User: The only histidine in this toxin sits on the long helix near its C-terminal end, ringed by lysines and greasy side chains, so it looks like a natural handle for a binder. The target is a RelE/ParE family toxin from Alphaproteobacteria, and the binder is an 87-residue minibinder.
Target: MAFIDFIARNPMSGDEIPGTGGLRKLRWGVDGKGKRGGARVIYYYYDSAAPIYLLTVYGKSEKADMTPDERKAMSALVTVLKQHIRKKRSKP
Starting binder: SRKVYPINIHIDESPDGKPRLIMKAPNGKNYHIFRSPAVKKSKITEKVIEEIKEELRKFLKSKGFSDEDIEEFAELAEELIKEYLKQ

Computed backbone of the complex, before any changes:
């Protein structure tokens, strides 16, 4: 799970996914411990004070990108995550 | 170090039209399905939401999640349910 430590230290390293409200996609190492052509890590990074939300991990061989339905579900989750972070900061 | 939460929680409807809360593992191939009590959307009250959260807490504790993570996920589940109810 070395990518978790990497993302924690380098939260902006993943490419922003357009139209998702802030999801990022990170390609993670093919030359590691027996991964099949690498992994794709989808995570949400709001800012330096919030936790990082790791949403899904899939292999390169699972074909490319999220479906339109998956993108809608992830965007809905991002809406809730953003509100969650803001709500926790505004409570006395 | 920064906290990383492995979370994919969403609501869908079972084939009989009742909502269910689903929590998926982030590896993409394993499903951790947790279902809310089978009630119609119009009957989801604050009390039902608290019951759903308690069932989620029990499930997550049985899987070895920390109390801190469990409460984070319970709060997110409540927020997801409330967003679902607005539709």
């Amino acid at each position: 799970m070395a990518f978790i430590d990497f993302i924690a230290r380098n939260p902006m390293s993943g490419d922003e996914i357009p139209g998702t409200g802030g999801l990022r996609k990170l390609r993670w190492g093919v030359d590691g411990k027996g991964k099949r052509g690498g992994a794709r890590v989808i995570y949400y990074y709001y800012d330096s004070a919030a936790p990082i939300y790791l949403l899904t991990v899939y292999g390169k061989s699972e074909k490319a990108d999220m479906t339109p339905d998956e993108r809608k579900a992830m965007s809905a989750l991002v809406t809730v995550l953003k509100q969650h972070i803001r709500k926790k900061r505004s409570k006395p | 170090s920064r906290k990383v939460y492995p979370i994919n929680i969403h609501i869908d409807e079972s084939p009989d039209g009742k909502p269910r809360l689903i929590m998926k593992a982030p590896n993409g191939k394993n499903y951790h399905i947790f279902r809310s009590p089978a009630v119609k959307k119009s009957k989801i009250t604050e009390k039902v939401i608290e019951e759903i959260k308690e069932e989620l807490r029990k499930f997550l504790k049985s899987k070895g999640f920390s109390d801190e993570d469990i409460e984070e996920f319970a709060e997110l589940a409540e927020e997801l349910i409330k967003e679902y109810l607005k539709q």
How does the binder meet that histidine, and how are changes judged?

Advisor: The histidine is H84. In the model, the binder's helix 2 lies against it: E72 hydrogen-bonds to the target's Y53 and H84 and forms a salt bridge with its K88, while E75, L76 and E79 also touch H84. The binder's strand 1 pairs with the target strand holding I52 and L54. Structures and effects alike are computed, not measured: each change is judged by how confident a structure prediction model is in the interface.

User: Take the variant K29H+E72S. K29 is in a loop with no steady target contact, and E72 is the helix residue you just described. What happens?

Advisor: The pair is predicted to be very harmful, so the starting design remains the working design. The model no longer places the binder with confidence. Serine is small and uncharged, so it probably can't replace glutamate's bond to K88, though K29H changes too.

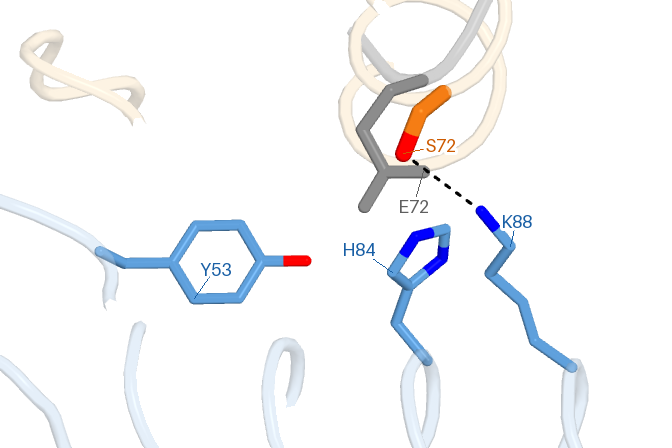
Close-up of E72S, with the old side chain in gray, the new one in orange and the target's Y53, H84 and K88 in blue. Here and below, any dashes link polar atoms that lie close in one sampled model; the description keeps to bonds found in a majority of the models.

User: Next to that glutamate's patch is L76, also on helix 2, packed against the target's L81 and H84. What does L76F do?

Advisor: The modelled interaction gets weaker, and the substitution is dropped. F76 actually touches more of the target, reaching L77 and V80 as well as L81 and H84. The contacts don't explain the loss; perhaps the bulkier ring fits less well.

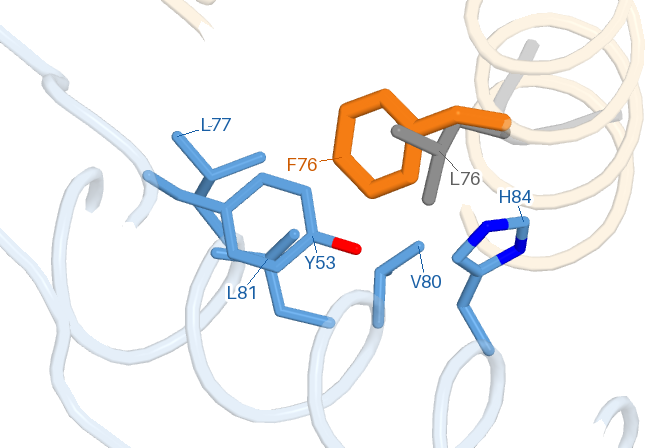
Close-up of L76F with the target's Y53, L77, V80, L81 and H84.

User: And L76K, at the same spot?

Advisor: That is predicted to be severely harmful, and leucine stays. No dependable binding pose remains. Lysine puts a positive charge where a greasy side chain sat, on a surface already rich in lysine, which is a likely reason.

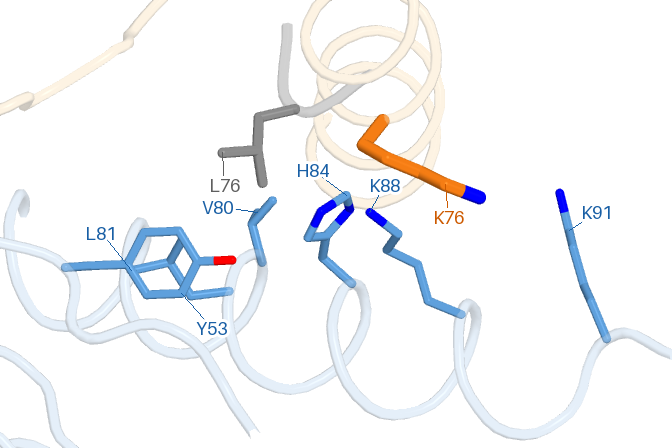
Close-up of L76K, laid onto the earlier design's pose, with the target's Y53, V80, L81, H84, K88 and K91.

User: What about E75A+L76Y? E75 packs against the target's H84, and L76 against L81 and H84.

Advisor: Here too the modelled interaction gets far weaker, with the binder's placement lost, so neither substitution is kept. Alanine removes a negative charge and tyrosine adds a polar group to a greasy contact. Either could hurt, and the variant can't separate them.

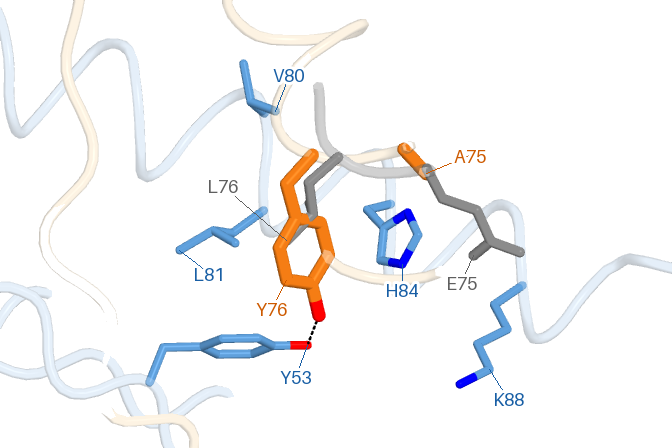
Close-up of E75A and L76Y with the target's Y53, V80, L81, H84 and K88.

User: Suppose the variant is L76P+L80I. L80 sits one turn further along helix 2 and packs on the target's L77 and V80.

Advisor: Expect a large loss: the pair is predicted to be very harmful, and the model finds no trustworthy pose. The working design is unchanged. Proline disrupts helices, so it is the likelier culprit, but L80I isn't tested alone here.

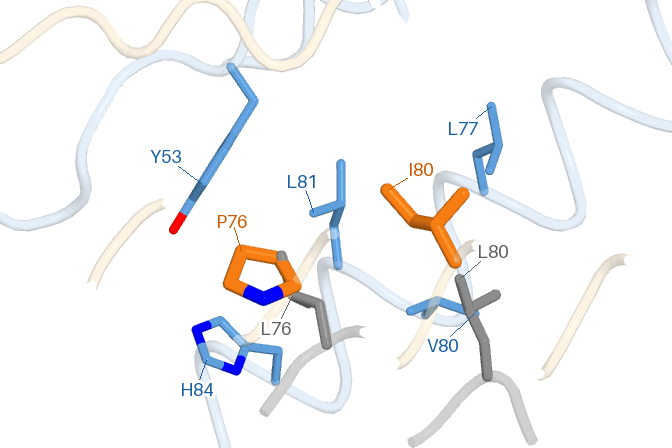
Close-up of L76P and L80I with the target's Y53, L77, V80, L81 and H84.

User: Back to E72, with its hydrogen bonds to the target's Y53 and H84 and its salt bridge to K88. What if the charge is reversed, with E72K alone?

Advisor: It is predicted to be extremely harmful, and E72 stays. The binding pose falls apart in the model. Lysine would face the target's K88 with like charge, so repulsion probably replaces attraction.

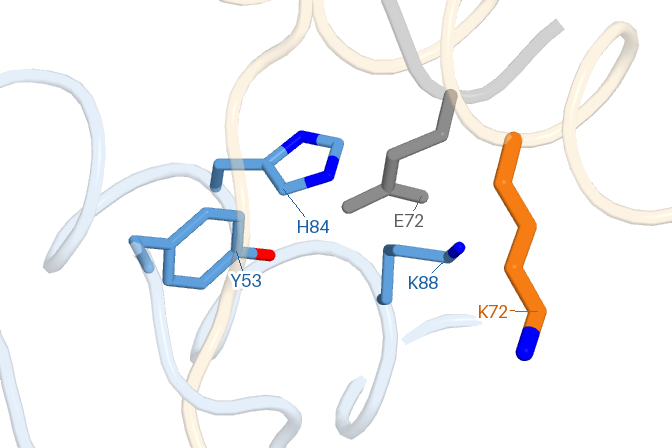
Close-up of E72K, laid onto the earlier design's pose, with the target's Y53, H84 and K88.

User: Now E75Q+E79I. Both glutamates pack against the target's H84, and E79 also hydrogen-bonds to it.

Advisor: The modelled interaction gets much weaker, without a confident placement, and both glutamates remain. Two negative charges vanish beside a lysine-rich helix, which may be why, but the two effects can't be told apart.

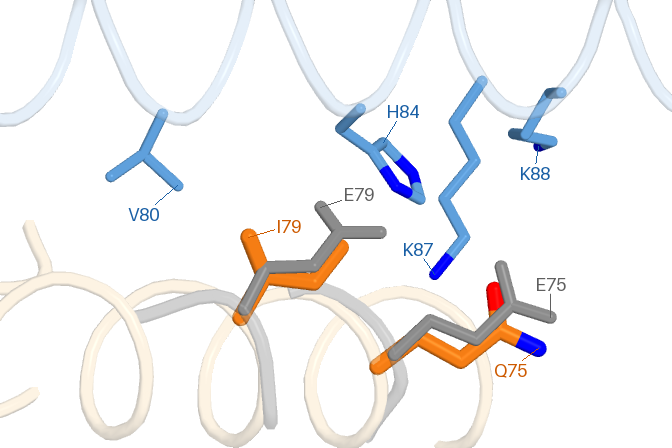
Close-up of E75Q and E79I with the target's V80, H84, K87 and K88.

User: Away from the helix, Y31 is in strand 3 and has no steady contact with the target. What does Y31W do?

Advisor: It is predicted to be helpful, so W31 joins the working design. The new side chain only grazes the target's V57. Tryptophan's larger aromatic surface may help, but so slight a contact hardly accounts for the gain.

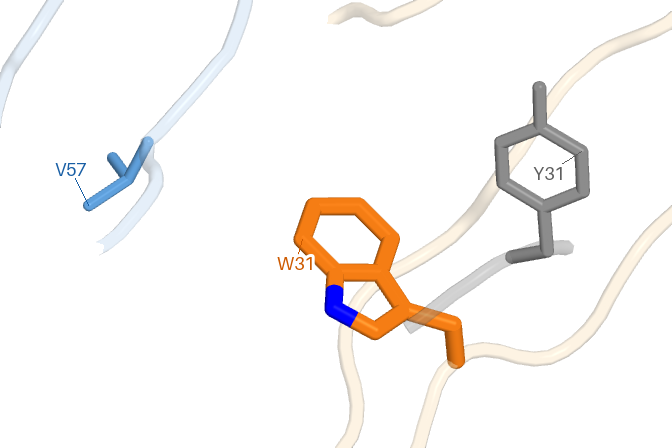
Close-up of Y31W near the target's V57, with the old binder laid onto the new pose.

User: With W31 in place, consider E72Q. Glutamine is close in size to glutamate, which bonds to the target's Y53, H84 and K88.

Advisor: The substitution is predicted to be harmful, and E72 is kept. Q72 makes only a faint contact with H84. Elsewhere, the binder's K3 loses the target's P51 and L76 loses Y53. Similar size but no charge suggests that the negative charge itself matters.

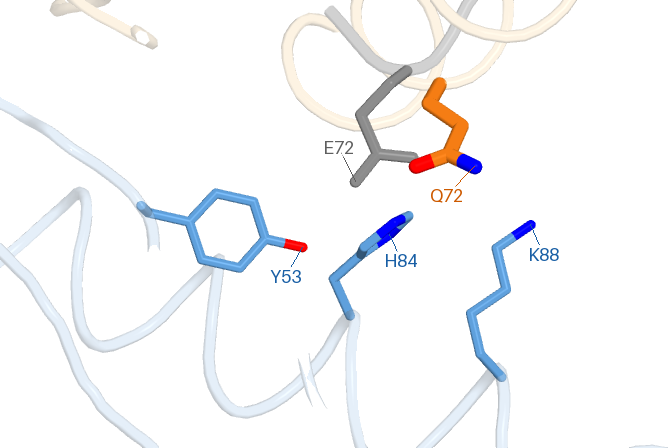
Close-up of E72Q with the target's Y53, H84 and K88.

User: What about S1I+V4A? S1 has no steady target contact, while V4, in strand 1, packs on the target's I4, A8, I52 and L54.

Advisor: The modelled interaction gets weaker, and neither substitution is carried forward. I1 still finds no steady partner, and A4 keeps only L54. K3 again loses P51, and L76 loses Y53. Alanine's smaller greasy surface is a plausible cause, though the two changes come together.

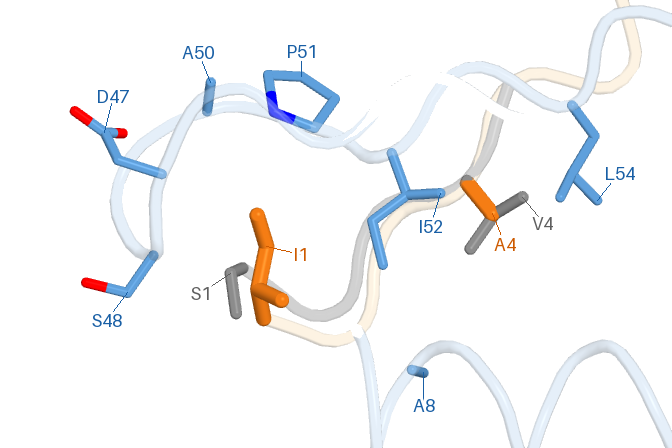
Close-up of S1I and V4A with the target's A8, D47, S48, A50, P51, I52 and L54.

User: Try I7V+E83A. I7's side chain packs on the target's Y53 and its backbone hydrogen-bonds with L54's; E83, near the end of helix 2, packs on V80.

Advisor: This pair is predicted to be harmless, and with no gain the working design stays as it is. V7 drops the Y53 contact but keeps the backbone bond to L54, while A83 just brushes V80. Valine is still greasy, which may be enough there.

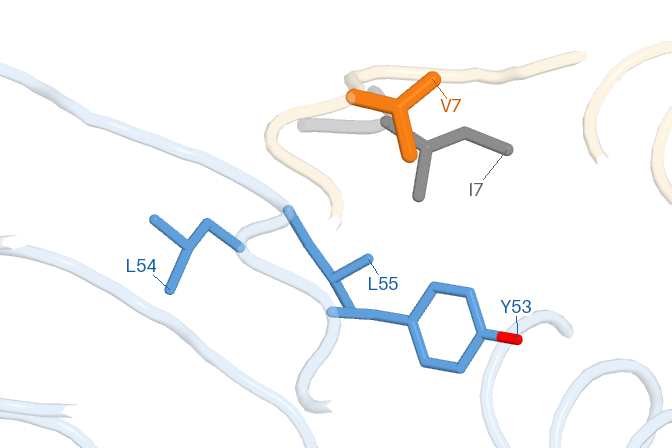
Close-up of I7V with the target's Y53, L54 and L55.

User: And E72K+E83T? That changes the glutamate bonded to the target's Y53, H84 and K88, plus the one packed on V80.

Advisor: The pair is predicted to be gravely harmful, with no reliable pose, and is set aside. E72K alone did similar damage in the starting design, so like charges facing K88 may suffice as an explanation. E83T can't be judged from this.

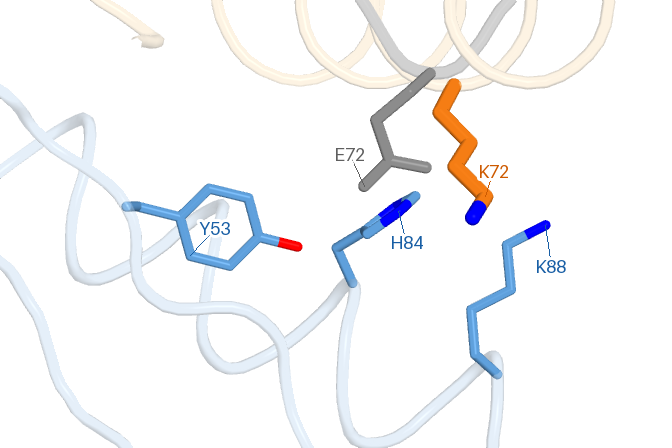
Close-up of E72K with the target's Y53, H84 and K88.

User: Next is P26Y+E79L. P26, in strand 2, has no steady target contact. E79 hydrogen-bonds to the target's H84, packs on it, and forms a salt bridge with K87.

Advisor: The modelled interaction gets stronger, and both substitutions enter the working design. Y26 packs on the target's M1 and I4, and W31 now reaches M1 too. L79 touches V80 and H84 but gives up the K87 bond, and E75 loses one to K88. New aromatic contact with greasy residues may help, but the gain belongs to the pair.

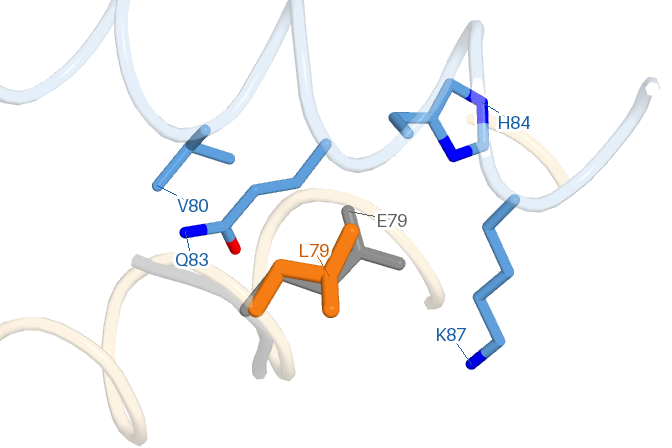
Close-up of E79L with the target's V80, Q83, H84 and K87.

User: From there, R2M+E75W. R2, in the loop before strand 1, packs on the target's S48 and I52 and hydrogen-bonds to S48's backbone. E75 packs on H84 and salt-bridges K87.

Advisor: It is predicted to be highly harmful, so R2 and E75 stay. Oddly, the new residues are well occupied: M2 packs on P11, Y45, S48 and I52 and bonds through its backbone to A8, while W75 packs on and hydrogen-bonds to H84. Contact alone doesn't explain the drop, though both substitutions discard a charge.

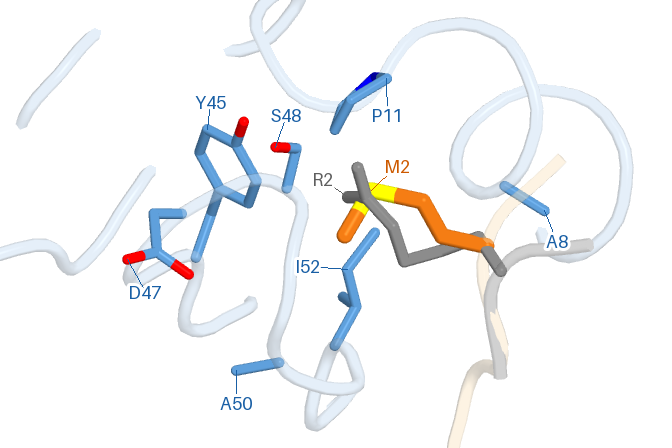
Close-up of R2M with the target's A8, P11, Y45, D47, S48, A50 and I52.

User: What if position 79 goes back to glutamate, as L79E+L80I? L79 packs on the target's V80 and H84, and L80 on A76 and V80.

Advisor: Little changes: the pair is predicted to be harmless, and the working design keeps both leucines. E79 regains its hydrogen bond to H84 and its salt bridge to K87, while I80 packs on L77 and V80. Charge and grease may each suit position 79, which lies between a lysine and a valine.

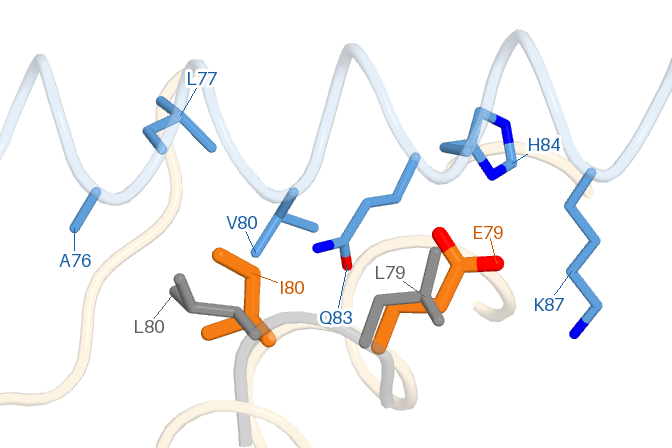
Close-up of L79E and L80I with the target's A76, L77, V80, Q83, H84 and K87.

User: Consider Y5N+L79W. Y5, in strand 1, packs on the target's P51 and Y53, and its backbone bonds to I52 and L54. L79 packs on V80 and H84.

Advisor: The modelled interaction gets drastically weaker, and the model can't settle on a pose. Both substitutions are rejected. Asparagine is smaller and polar, with no aromatic ring to lay on P51 and Y53, which may matter, but L79W could share the blame.

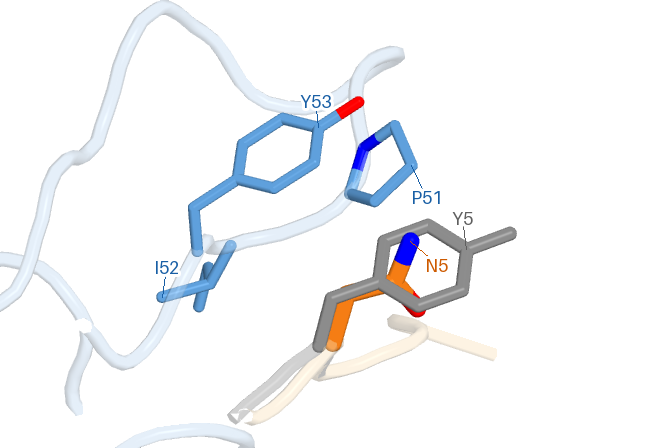
Close-up of Y5N with the target's P51, I52 and Y53.

User: How about W31F+E72D? W31 packs on the target's M1, and E72 has its usual bonds to Y53, H84 and K88.

Advisor: That variant is predicted to be harmful, so W31 and E72 remain. F31 has no steady contact. D72 keeps H84 and the salt bridge to K88 but loses its hydrogen bonds, and L76 loses Y53. Aspartate is shorter, so charge without reach may fall short, though W31F may also contribute.

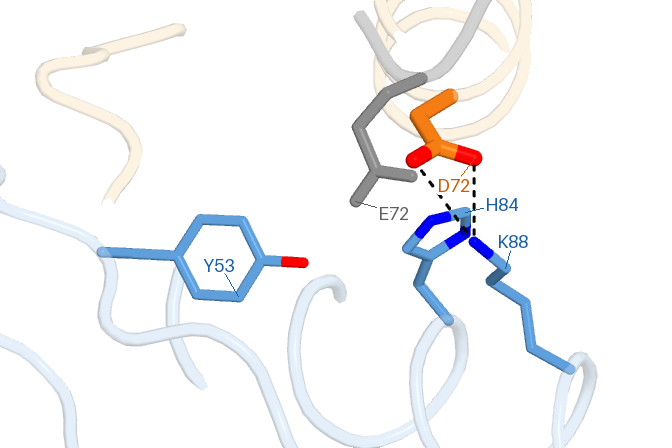
Close-up of E72D with the target's Y53, H84 and K88.

User: I33, in strand 3, has no steady target contact. Does I33E matter?

Advisor: Apparently not: it is predicted to be harmless, and I33 is retained. E33 has no steady contact either, so a neutral result is unsurprising.

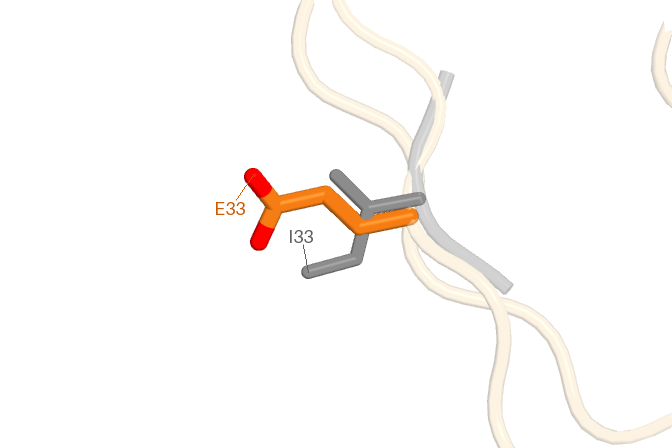
Close-up of I33E, with no target residue close enough to be drawn.

User: And H10W+E83K? H10, in strand 1, barely reaches the target's A73, and E83 packs on V80.

Advisor: The pair is predicted to be helpful, and both substitutions are adopted. W10 still makes only a marginal contact with A73, while K83 packs on A76, T79 and V80. Lysine's long carbon chain may cover more of that surface, but neither change is tested alone.

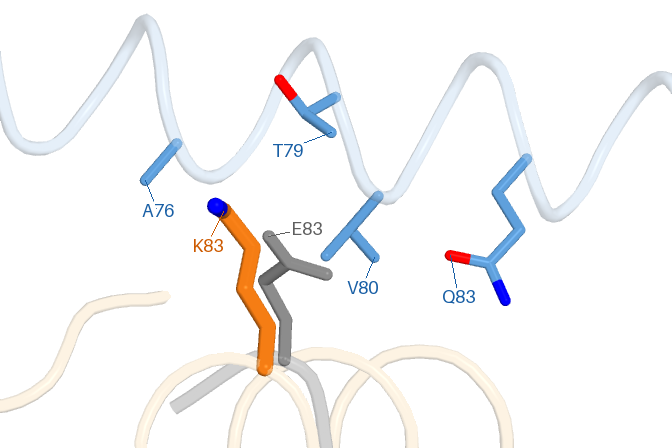
Close-up of E83K with the target's A76, T79, V80 and Q83.

User: Where does that leave the design?

Advisor: The overall best is this working design, carrying H10W, P26Y, Y31W, E79L and E83K. Its modelled interaction is far stronger than the starting design's, though whether it binds in reality is unknown.
Final binder: SRKVYPINIWIDESPDGKPRLIMKAYNGKNWHIFRSPAVKKSKITEKVIEEIKEELRKFLKSKGFSDEDIEEFAELAELLIKKYLKQ

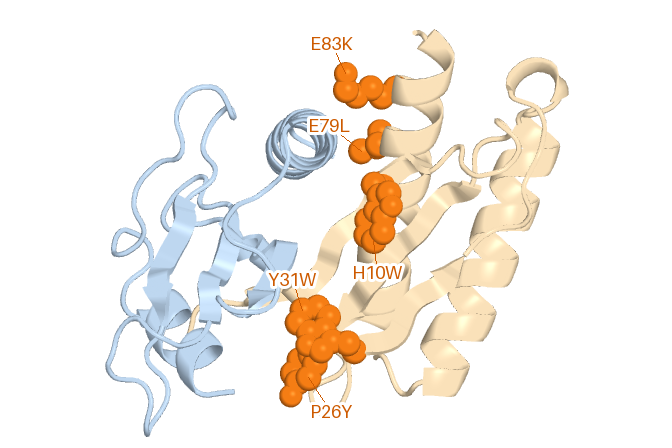
The whole final complex, with the target in pale blue, the binder in pale orange and the side chains that differ from the start as orange spheres.

User: So what does this target want from a binder?

Advisor: The predictions favor two anchors. On helix 2, position 72 wants glutamate, to meet the target's Y53, H84 and K88: lysine is the worst choice tested alone, glutamine also loses, and serine and aspartate fare badly in pairs. Position 76 wants leucine. Phenylalanine and lysine each weaken the prediction, and tyrosine and proline appear only in failing pairs. E75 is best left alone, since every variant that changes it does badly, though always with a partner.

The other anchor is strand 1, whose backbone pairs with the target's I52 and L54. Keeping V4 and Y5 greasy or aromatic looks wise, as does keeping R2, although their losses also come from pairs. Position 7 seems to accept valine.

Further along the helix there is more freedom. Position 79 appears in good designs as leucine or glutamate, 80 seems to tolerate isoleucine, and 83 accepts alanine and perhaps gains from lysine. At the edge, tryptophan at 31 helps by itself, and tyrosine at 26 may help by covering the target's M1 and I4. Above all, avoid putting positive charge at 72 or 76, and don't assume that more contacts mean a better design: L76F and R2M+E75W both argue against it.